Biochemist: What surface of the target, a VRR-NUC domain-containing protein, does this nanobody cover?

The target sequence is: MKKEETSEKVFERELSKFVEESGGMAVKLLSQFIKGLPDRMFLLKSGIVVFVEFKSTGKKPTKIQSYIHAKIQALGFQVLVVDSVETYEEAKKIINHLLTMQKILYGR

The starting nanobody is: EVQLQESGGGLVQAGGSLRLSCAASGSILGAYWTGWYRQAPGKQREVVAVIRGGGKIKYVDSVKGRFTISRDNAKNTVYLQMNSLKPEDTAVYYCNVLGLNRRSGMEWGKGTLVTVSS

Co-folded model of the target and the binder:
Amino acid sequence: MKKEETSEKVFERELSKFVEESGGMAVKLLSQFIKGLPDRMFLLKSGIVVFVEFKSTGKKPTKIQSYIHAKIQALGFQVLVVDSVETYEEAKKIINHLLTMQKILYGR
Amino acid sequence: EVQLQESGGGLVQAGGSLRLSCAASGSILGAYWTGWYRQAPGKQREVVAVIRGGGKIKYVDSVKGRFTISRDNAKNTVYLQMNSLKPEDTAVYYCNVLGLNRRSGMEWGKGTLVTVSS
């Protein structure tokens, strides 16, 4: 029980730290009007935005989360799920890839 | 999980043209990042052209004006039109799609070889 919440909170903190150390902004999304938003919005150089939902291992997005995340993806934004060490590492690879490609494509 | 397969590579004379295709086994609608990359012998894989979420397109400087990336969502296919080919364009070309799998996020093809003879 306690370790699942601790792991989720740790991934959220560590991924946010990674984004900020890479020159981005990690924004916690607090919804008063729209339920089901992802936990974090990461703003990267050259106007790249990545949304991330953090879940305890074995938990799935709720129906409202799935609906809202699908709408965000339909608008052309990436929405990731981090719920394990594997998905955490994949999220870092994706963010690193985007940052590297930005440097090549935009000169920064 | 979506699989990608590149095609259209081959041997072409300098100054010639080729059109590469990347067929996806499922929908690519909603992909955040759709791109072509290349890897020349002894070099690292490098980005060539991308379509970002929202439709913005970017090219690496060395191919600007010569290459055109496009996407046909109805056919789940990404294209790279390559004109005015040069020997330095010789490489294995890969397509890459981000944002189709929320857990991994990156999908790669197996590559198609383009050889440009002088």

Structural biologist: Mostly one face of the target's C-terminal helix, including Ile94, His97, Leu98, Met101 and Leu105, plus nearby strands and loops. Numbering is sequential along each chain, with no antibody scheme. Every structure and binding effect here is computed rather than measured, however plausible it seems.

Biochemist: Does mutating the binder's Asn101 to Gly improve, impair or maintain binding?

Structural biologist: It likely impairs it severely. This CDR3 asparagine has no steady target contact, yet the variant cannot be placed reliably. Glycine may loosen the loop in this design, but the contacts offer no explanation.

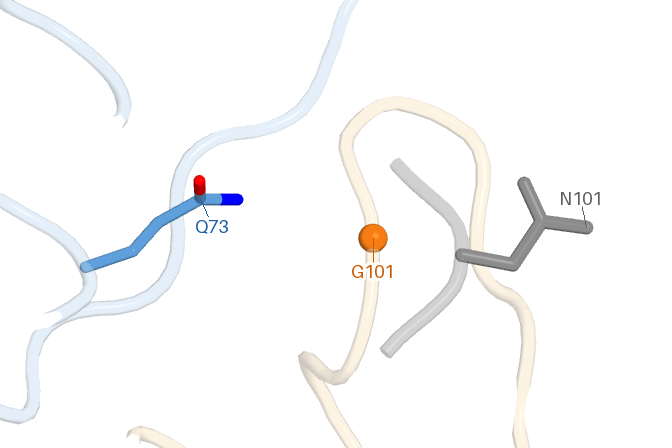
Binder Asn101 to Gly near target Gln73, with the old side chain gray, the new one orange and target residues blue. The close-ups each come from a single predicted structure, whose polar contacts are dashed; the text counts only contacts that most of the models share.

Biochemist: Does Arg102 to His, next along CDR3, favour or disfavour binding?

Structural biologist: It is predicted to disfavour binding. The arginine lies against target His69, Gln73, Val79 and Val81, hydrogen bonding to His69 and the backbone of both valines. The variant's pose is uncertain; perhaps the shorter histidine cannot span that patch.

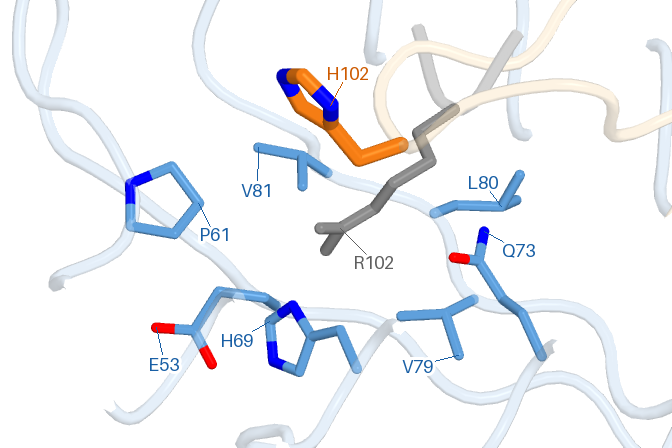
Binder Arg102 to His, with target His69, Gln73, Val79 and Val81.

Biochemist: Does the CDR3 variant Ser104 to Asn gain or lose affinity?

Structural biologist: It loses predicted affinity. The serine only grazes target Glu90 and Ile94, and asparagine yields no dependable pose, so the cause is unclear.

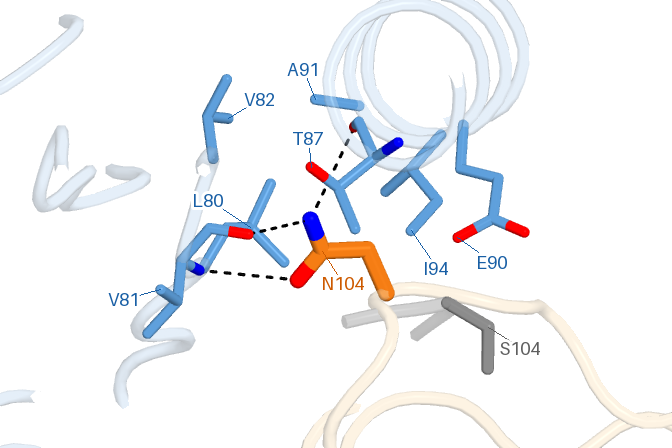
Binder Ser104 to Asn, with target Thr87, Glu90 and Ile94.

Biochemist: What is your estimate for Trp33 to Asp in CDR1?

Structural biologist: It likely impairs binding badly. The tryptophan rests on target Ile48, Leu98, Met101 and Leu105, and the variant finds no convincing pose. A small, charged carboxylate is presumably a poor substitute for a broad ring on this hydrophobic patch.

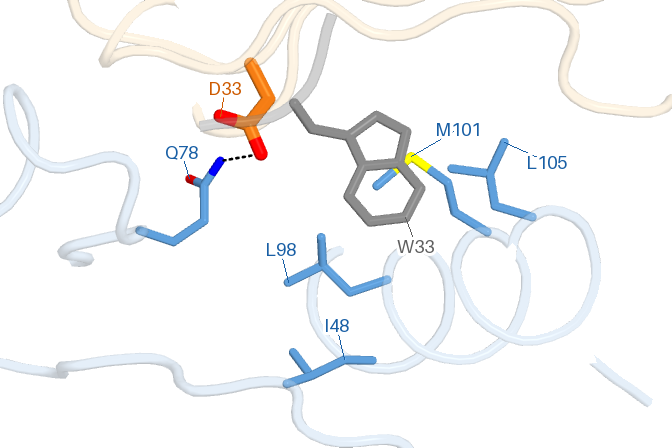
Binder Trp33 to Asp, with target Ile48, Leu98, Met101 and Leu105.

Biochemist: How about Gly53 to Glu in CDR2, with Asn96 to Thr, Ser104 to Tyr and Gly105 to Met in CDR3?

Structural biologist: The combination strongly disfavours predicted binding. The original residues only brush the target, at Gly76, Gln78, Glu90, Ile94 and His97. Added bulk may crowd the interface, but the pose is unresolved and no single mutation can be blamed.

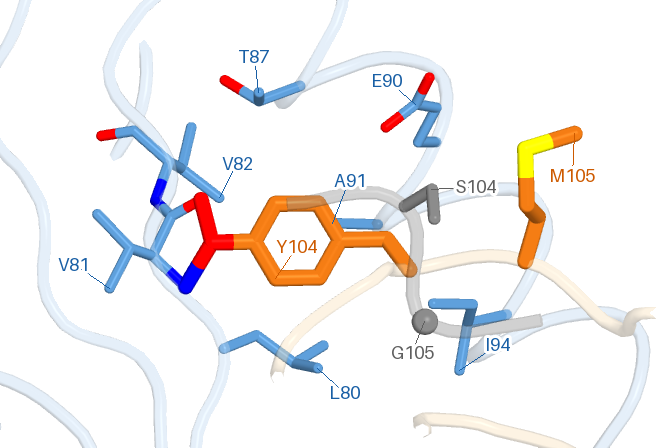
Binder Ser104 to Tyr and Gly105 to Met, with target Leu80, Glu90 and Ile94.

Biochemist: What happens to affinity with Ser104 to His?

Structural biologist: It gains predicted affinity and becomes the running best. Histidine itself just skims target Glu90. Elsewhere, binder Leu98 settles against target His97, while binder Arg102 and the Gly99 backbone hydrogen bond to target Gln73. Binder Tyr32 leaves target Ile48, and binder Arg52 loses its bonds to the target's Ser46 and Gly47 backbone. The benefit may come from CDR3 reseating, though why histidine helps where asparagine does not is unexplained.

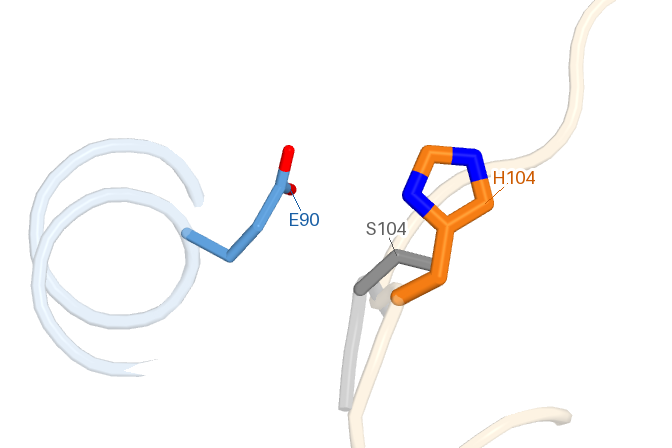
Binder Ser104 to His, with target Glu90.

Biochemist: Keeping His104, how does Ala31 to Ser in CDR1 affect binding?

Structural biologist: It likely impairs it. Neither residue touches the target steadily. The binder gains hydrogen bonds from Arg102 to target His69 and from the Gly99 backbone to target Gln78, but its Leu98 comes off target His97. Any cost seems indirect.

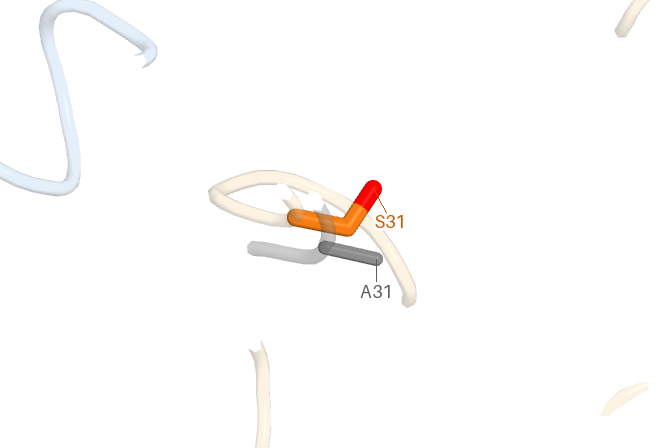
Binder Ala31 to Ser, with no target residue close enough to draw.

Biochemist: Is Arg52 to Tyr in CDR2 favourable or unfavourable?

Structural biologist: It is predicted to favour binding, making this the running best. The arginine by now only grazes target Gly76, whereas tyrosine lightly meets target Gln102, Leu105 and Tyr106. Binder Lys56 gains a hydrogen bond to that Tyr106, although binder Leu98 leaves target His97. An uncharged ring may better suit this largely hydrophobic end of the helix.

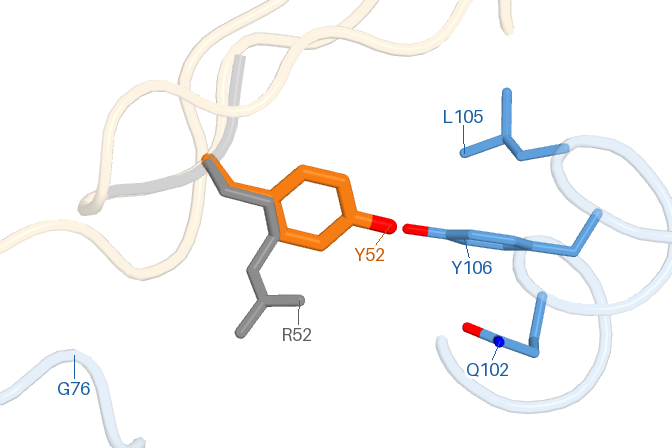
Binder Arg52 to Tyr, with target Gly76, Gln102, Leu105 and Tyr106.

Biochemist: With Tyr52 retained, what about Val50 to Pro, Tyr59 to Ile, Leu98 to Phe and Gly99 to Glu together?

Structural biologist: That variant loses much predicted affinity and has no trustworthy pose. Beforehand, binder Val50 and Tyr59 brush target Leu105, binder Leu98 meets the target's own Leu98, and the binder's Gly99 backbone bonds to target Gln73. Proline could disrupt the strand entering CDR2, or the larger residues could crowd CDR3; their effects cannot be separated.

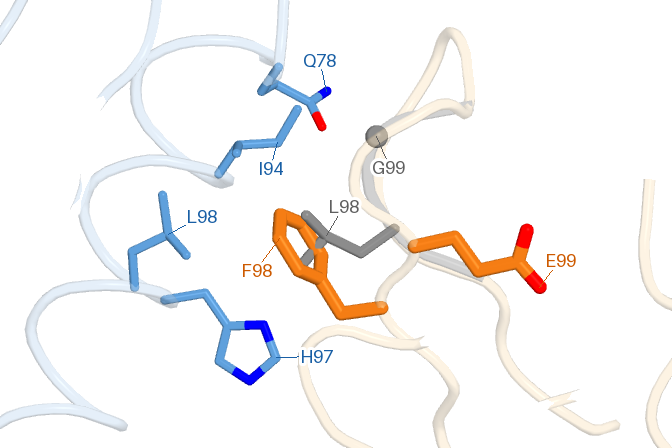
Binder Leu98 to Phe and Gly99 to Glu, with target Gln78, Ile94, His97 and Leu98.

Biochemist: What do you expect from combining Ala31 to Ser, Gly54 to Asp, Leu98 to Ile and Gly105 to Ser?

Structural biologist: They likely improve binding, and all are carried into the running best. Binder Ser31, where alanine made no steady contact, hydrogen bonds to the target's Gln73 backbone. Binder Ile98 trades target Leu98 for Gln78, adding a bond through its own backbone. Binder Asp54 newly brushes target Leu75 and Gly76, and binder Ser105 adds a light touch on target Leu80.

Binder Trp33 gives up target Met101 for Ile48, Gln78 and a bond to the Gly76 backbone, while binder Tyr32 leaves target Gln78 and Leu98. Better polar pairing around this target loop may explain the gain, but the credit belongs to the set, especially as Ser31 alone is unfavourable in an earlier design.

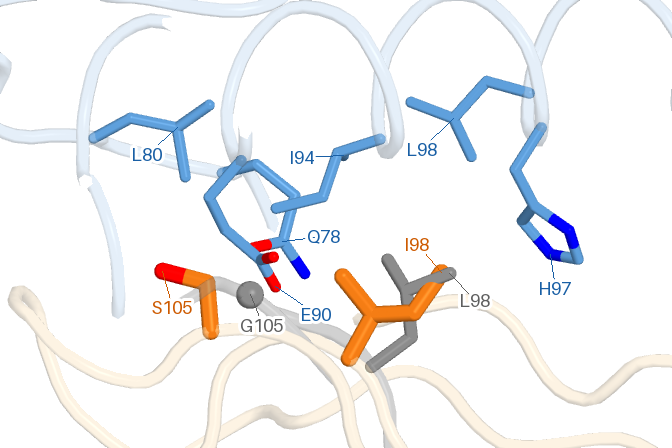
Binder Leu98 to Ile and Gly105 to Ser, with target Gln78, Leu80, Ile94 and Leu98.

Biochemist: From there, do Ile28 to Leu, Trp33 to Ile, Asp54 to Asn and Lys58 to Glu favour binding?

Structural biologist: They disfavour it heavily in the prediction. Binder Ile33 keeps only target Ile48, losing Gln78, Leu98 and the Gly76 bond. Binder Asn54 drifts clear, position 28 stays out of contact, and binder Tyr52 shifts from target Gln102 to Ser46 and Ile48. Binder Glu58 does add a bond to target Tyr106. Losing the tryptophan is my suspect, given the aspartate result, but this variant does not isolate it.

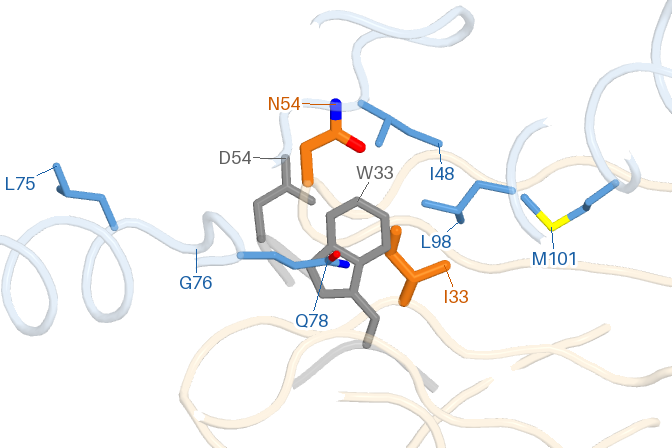
Binder Trp33 to Ile and Asp54 to Asn, with target Ile48, Gly76, Gln78 and Leu98.

Biochemist: Does Asn101 to Gly gain or lose affinity against the present running best?

Structural biologist: Neither; predicted affinity is about conserved, and asparagine stays. Neither residue contacts the target steadily. Since the same mutation is costly in the starting design, its effect apparently depends on the surrounding sequence.

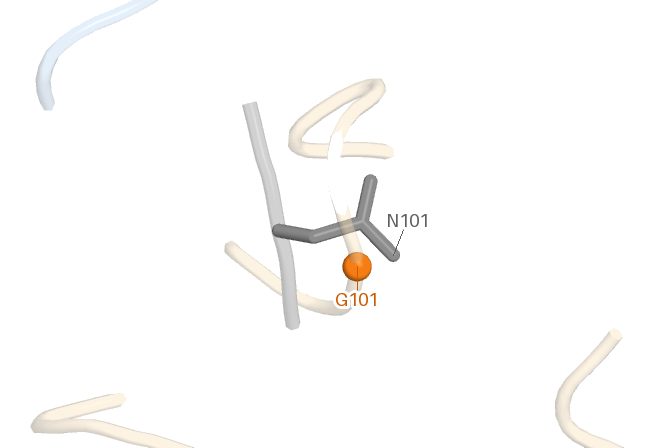
Binder Asn101 to Gly, with no target residue within drawing range.

Biochemist: And your estimate for Arg102 to Ser?

Structural biologist: It likely maintains binding, leaving the running best unchanged. The arginine now merely skims target Pro61, Ser66 and Val81, and serine still brushes Val81. With its starting hydrogen bonds gone, the arginine probably has little left to lose.

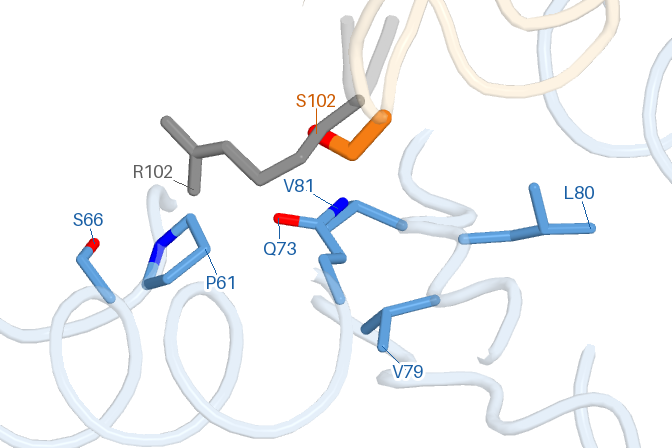
Binder Arg102 to Ser, with target Pro61, Ser66 and Val81.

Biochemist: Does Leu100 to Phe in CDR3 help or hinder?

Structural biologist: It is predicted to do neither, so leucine remains. Neither side chain engages the target steadily, so the ring presumably has nothing to grip.

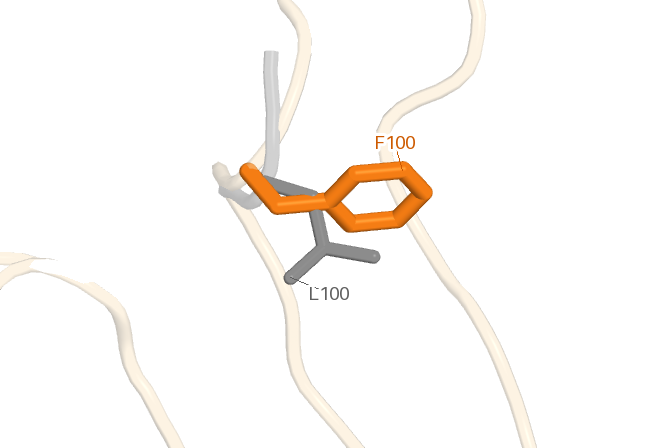
Binder Leu100 to Phe, with no target residue near enough to show.

Biochemist: Which way does affinity move with Gly53 to Ser?

Structural biologist: Predicted affinity falls sharply. Serine turns a glancing contact with target Gly76 into a hydrogen bond to its backbone. However, binder Ser31 loses its bond to target Gln73, binder Trp33 slides from target Gln78 to Met101, and binder Tyr52 leaves that methionine. Even a small side chain here may displace its neighbours, at a cost the new bond cannot repay.

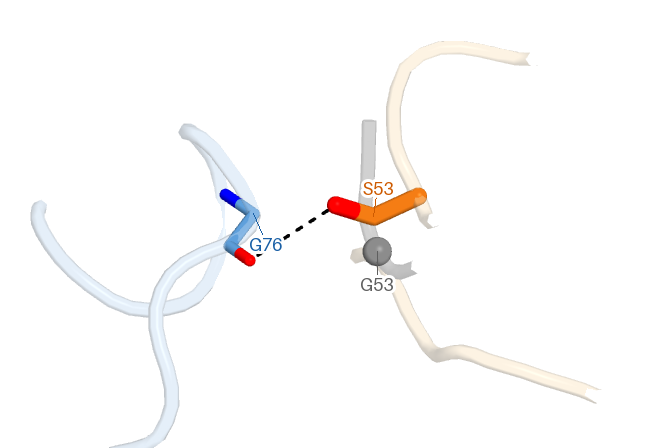
Binder Gly53 to Ser, with target Gly76.

Biochemist: How is Val50 to Trp expected to fare?

Structural biologist: It likely impairs binding. Valine sits against target Met101 and Leu105; tryptophan keeps only Met101, although binder Ile98 picks up target Leu98. The ring is probably too bulky to nestle against the helix.

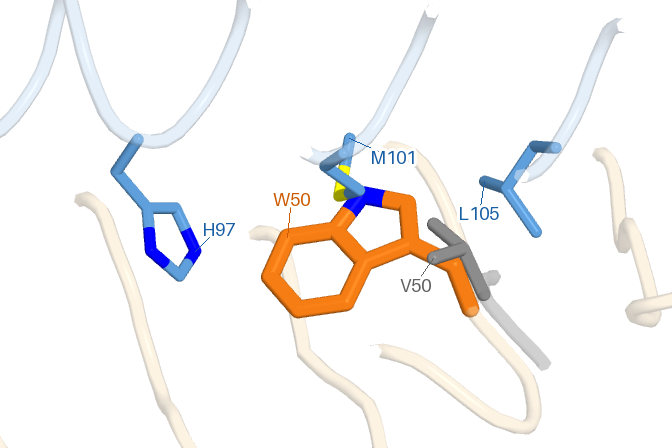
Binder Val50 to Trp, with target His97, Met101 and Leu105.

Biochemist: Would Gly99 to Tyr favour binding?

Structural biologist: It is computed to disfavour it strongly. Both residues only graze target Gln78. Binder Leu100 gains contact there and binder Trp33 regains target Met101, but binder Ser31 and Trp33 lose their bonds to the target backbone, and binder Tyr52 stops resting on target Gln102. Glycine's small size or flexibility may let the loops seat together.

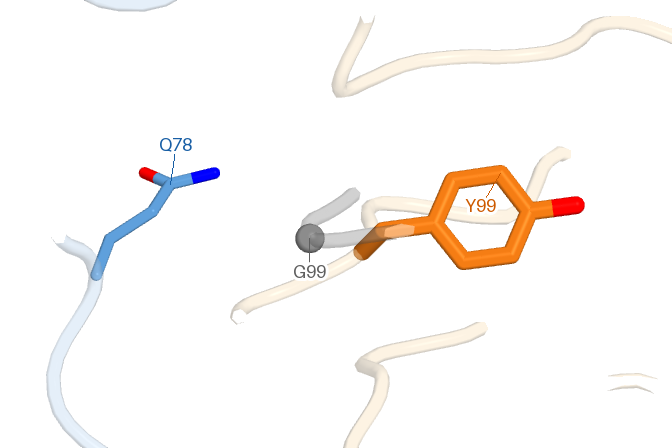
Binder Gly99 to Tyr, with target Gln78.

Biochemist: Does Thr34 to Ala in CDR1 gain or lose affinity?

Structural biologist: It loses predicted affinity. Neither residue has a steady target contact. Threonine might brace the neighbouring Trp33, but the contacts do not settle that.

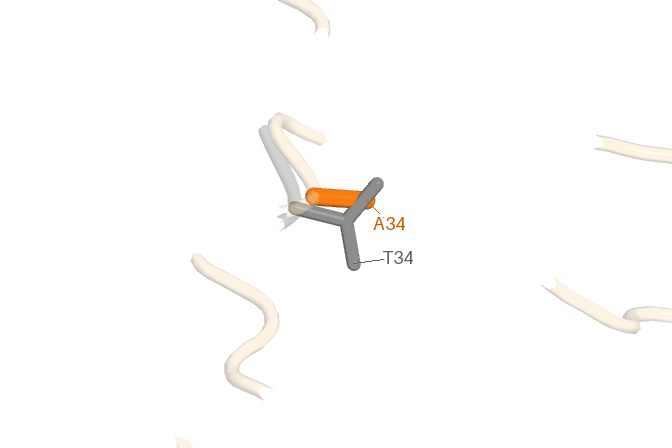
Binder Thr34 to Ala, with no target residue close enough to appear.

Biochemist: Which design is best overall?

Structural biologist: The one carrying Ala31 to Ser, Arg52 to Tyr, Gly54 to Asp, Leu98 to Ile, Ser104 to His and Gly105 to Ser. It is predicted to bind far better than the start, with a confidently modelled interface.

Its sequence is: EVQLQESGGGLVQAGGSLRLSCAASGSILGSYWTGWYRQAPGKQREVVAVIYGDGKIKYVDSVKGRFTISRDNAKNTVYLQMNSLKPEDTAVYYCNVIGLNRRHSMEWGKGTLVTVSS

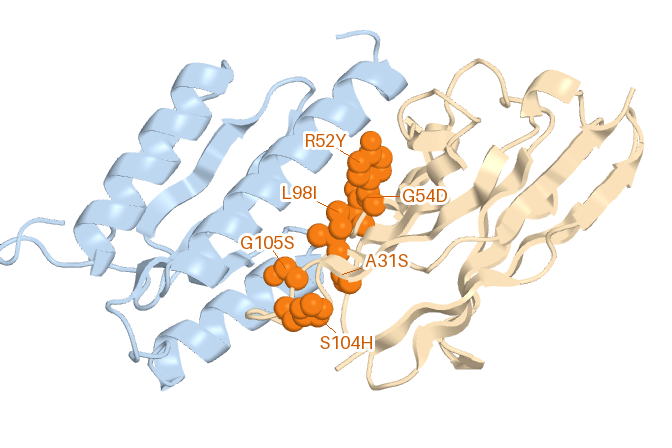
The whole final complex, with the target pale blue, the binder pale orange and side chains that differ from the start as orange spheres.

Biochemist: So what does this target want from a binder?

Structural biologist: The predictions favour hydrophobic cover with well-placed polar partners. Binder Trp33 supplies a broad ring over target Ile48, Gln78 and Leu98. Compact binder Val47 and Val50 cover target Met101 and Leu105, with aromatic binder Tyr52 against target Met101 and Gln102. Binder Tyr37, Asn96, Met106 and Trp108 surround target His97.

Around that core, binder Ser31 and Trp33 bond to the target backbone, binder Ile98 meets target Gln78, and binder Arg103 forms a salt bridge with target Asp83. Histidine is the preferred residue among those tried at binder position 104, while positions 100 to 102 tolerate the substitutions tried in the final design.

The predictions argue against shrinking or charging binder position 33, putting bulk at 50, trimming Thr34, or replacing the glycines at 53 and 99, where even a new contact can come at the expense of the existing ones.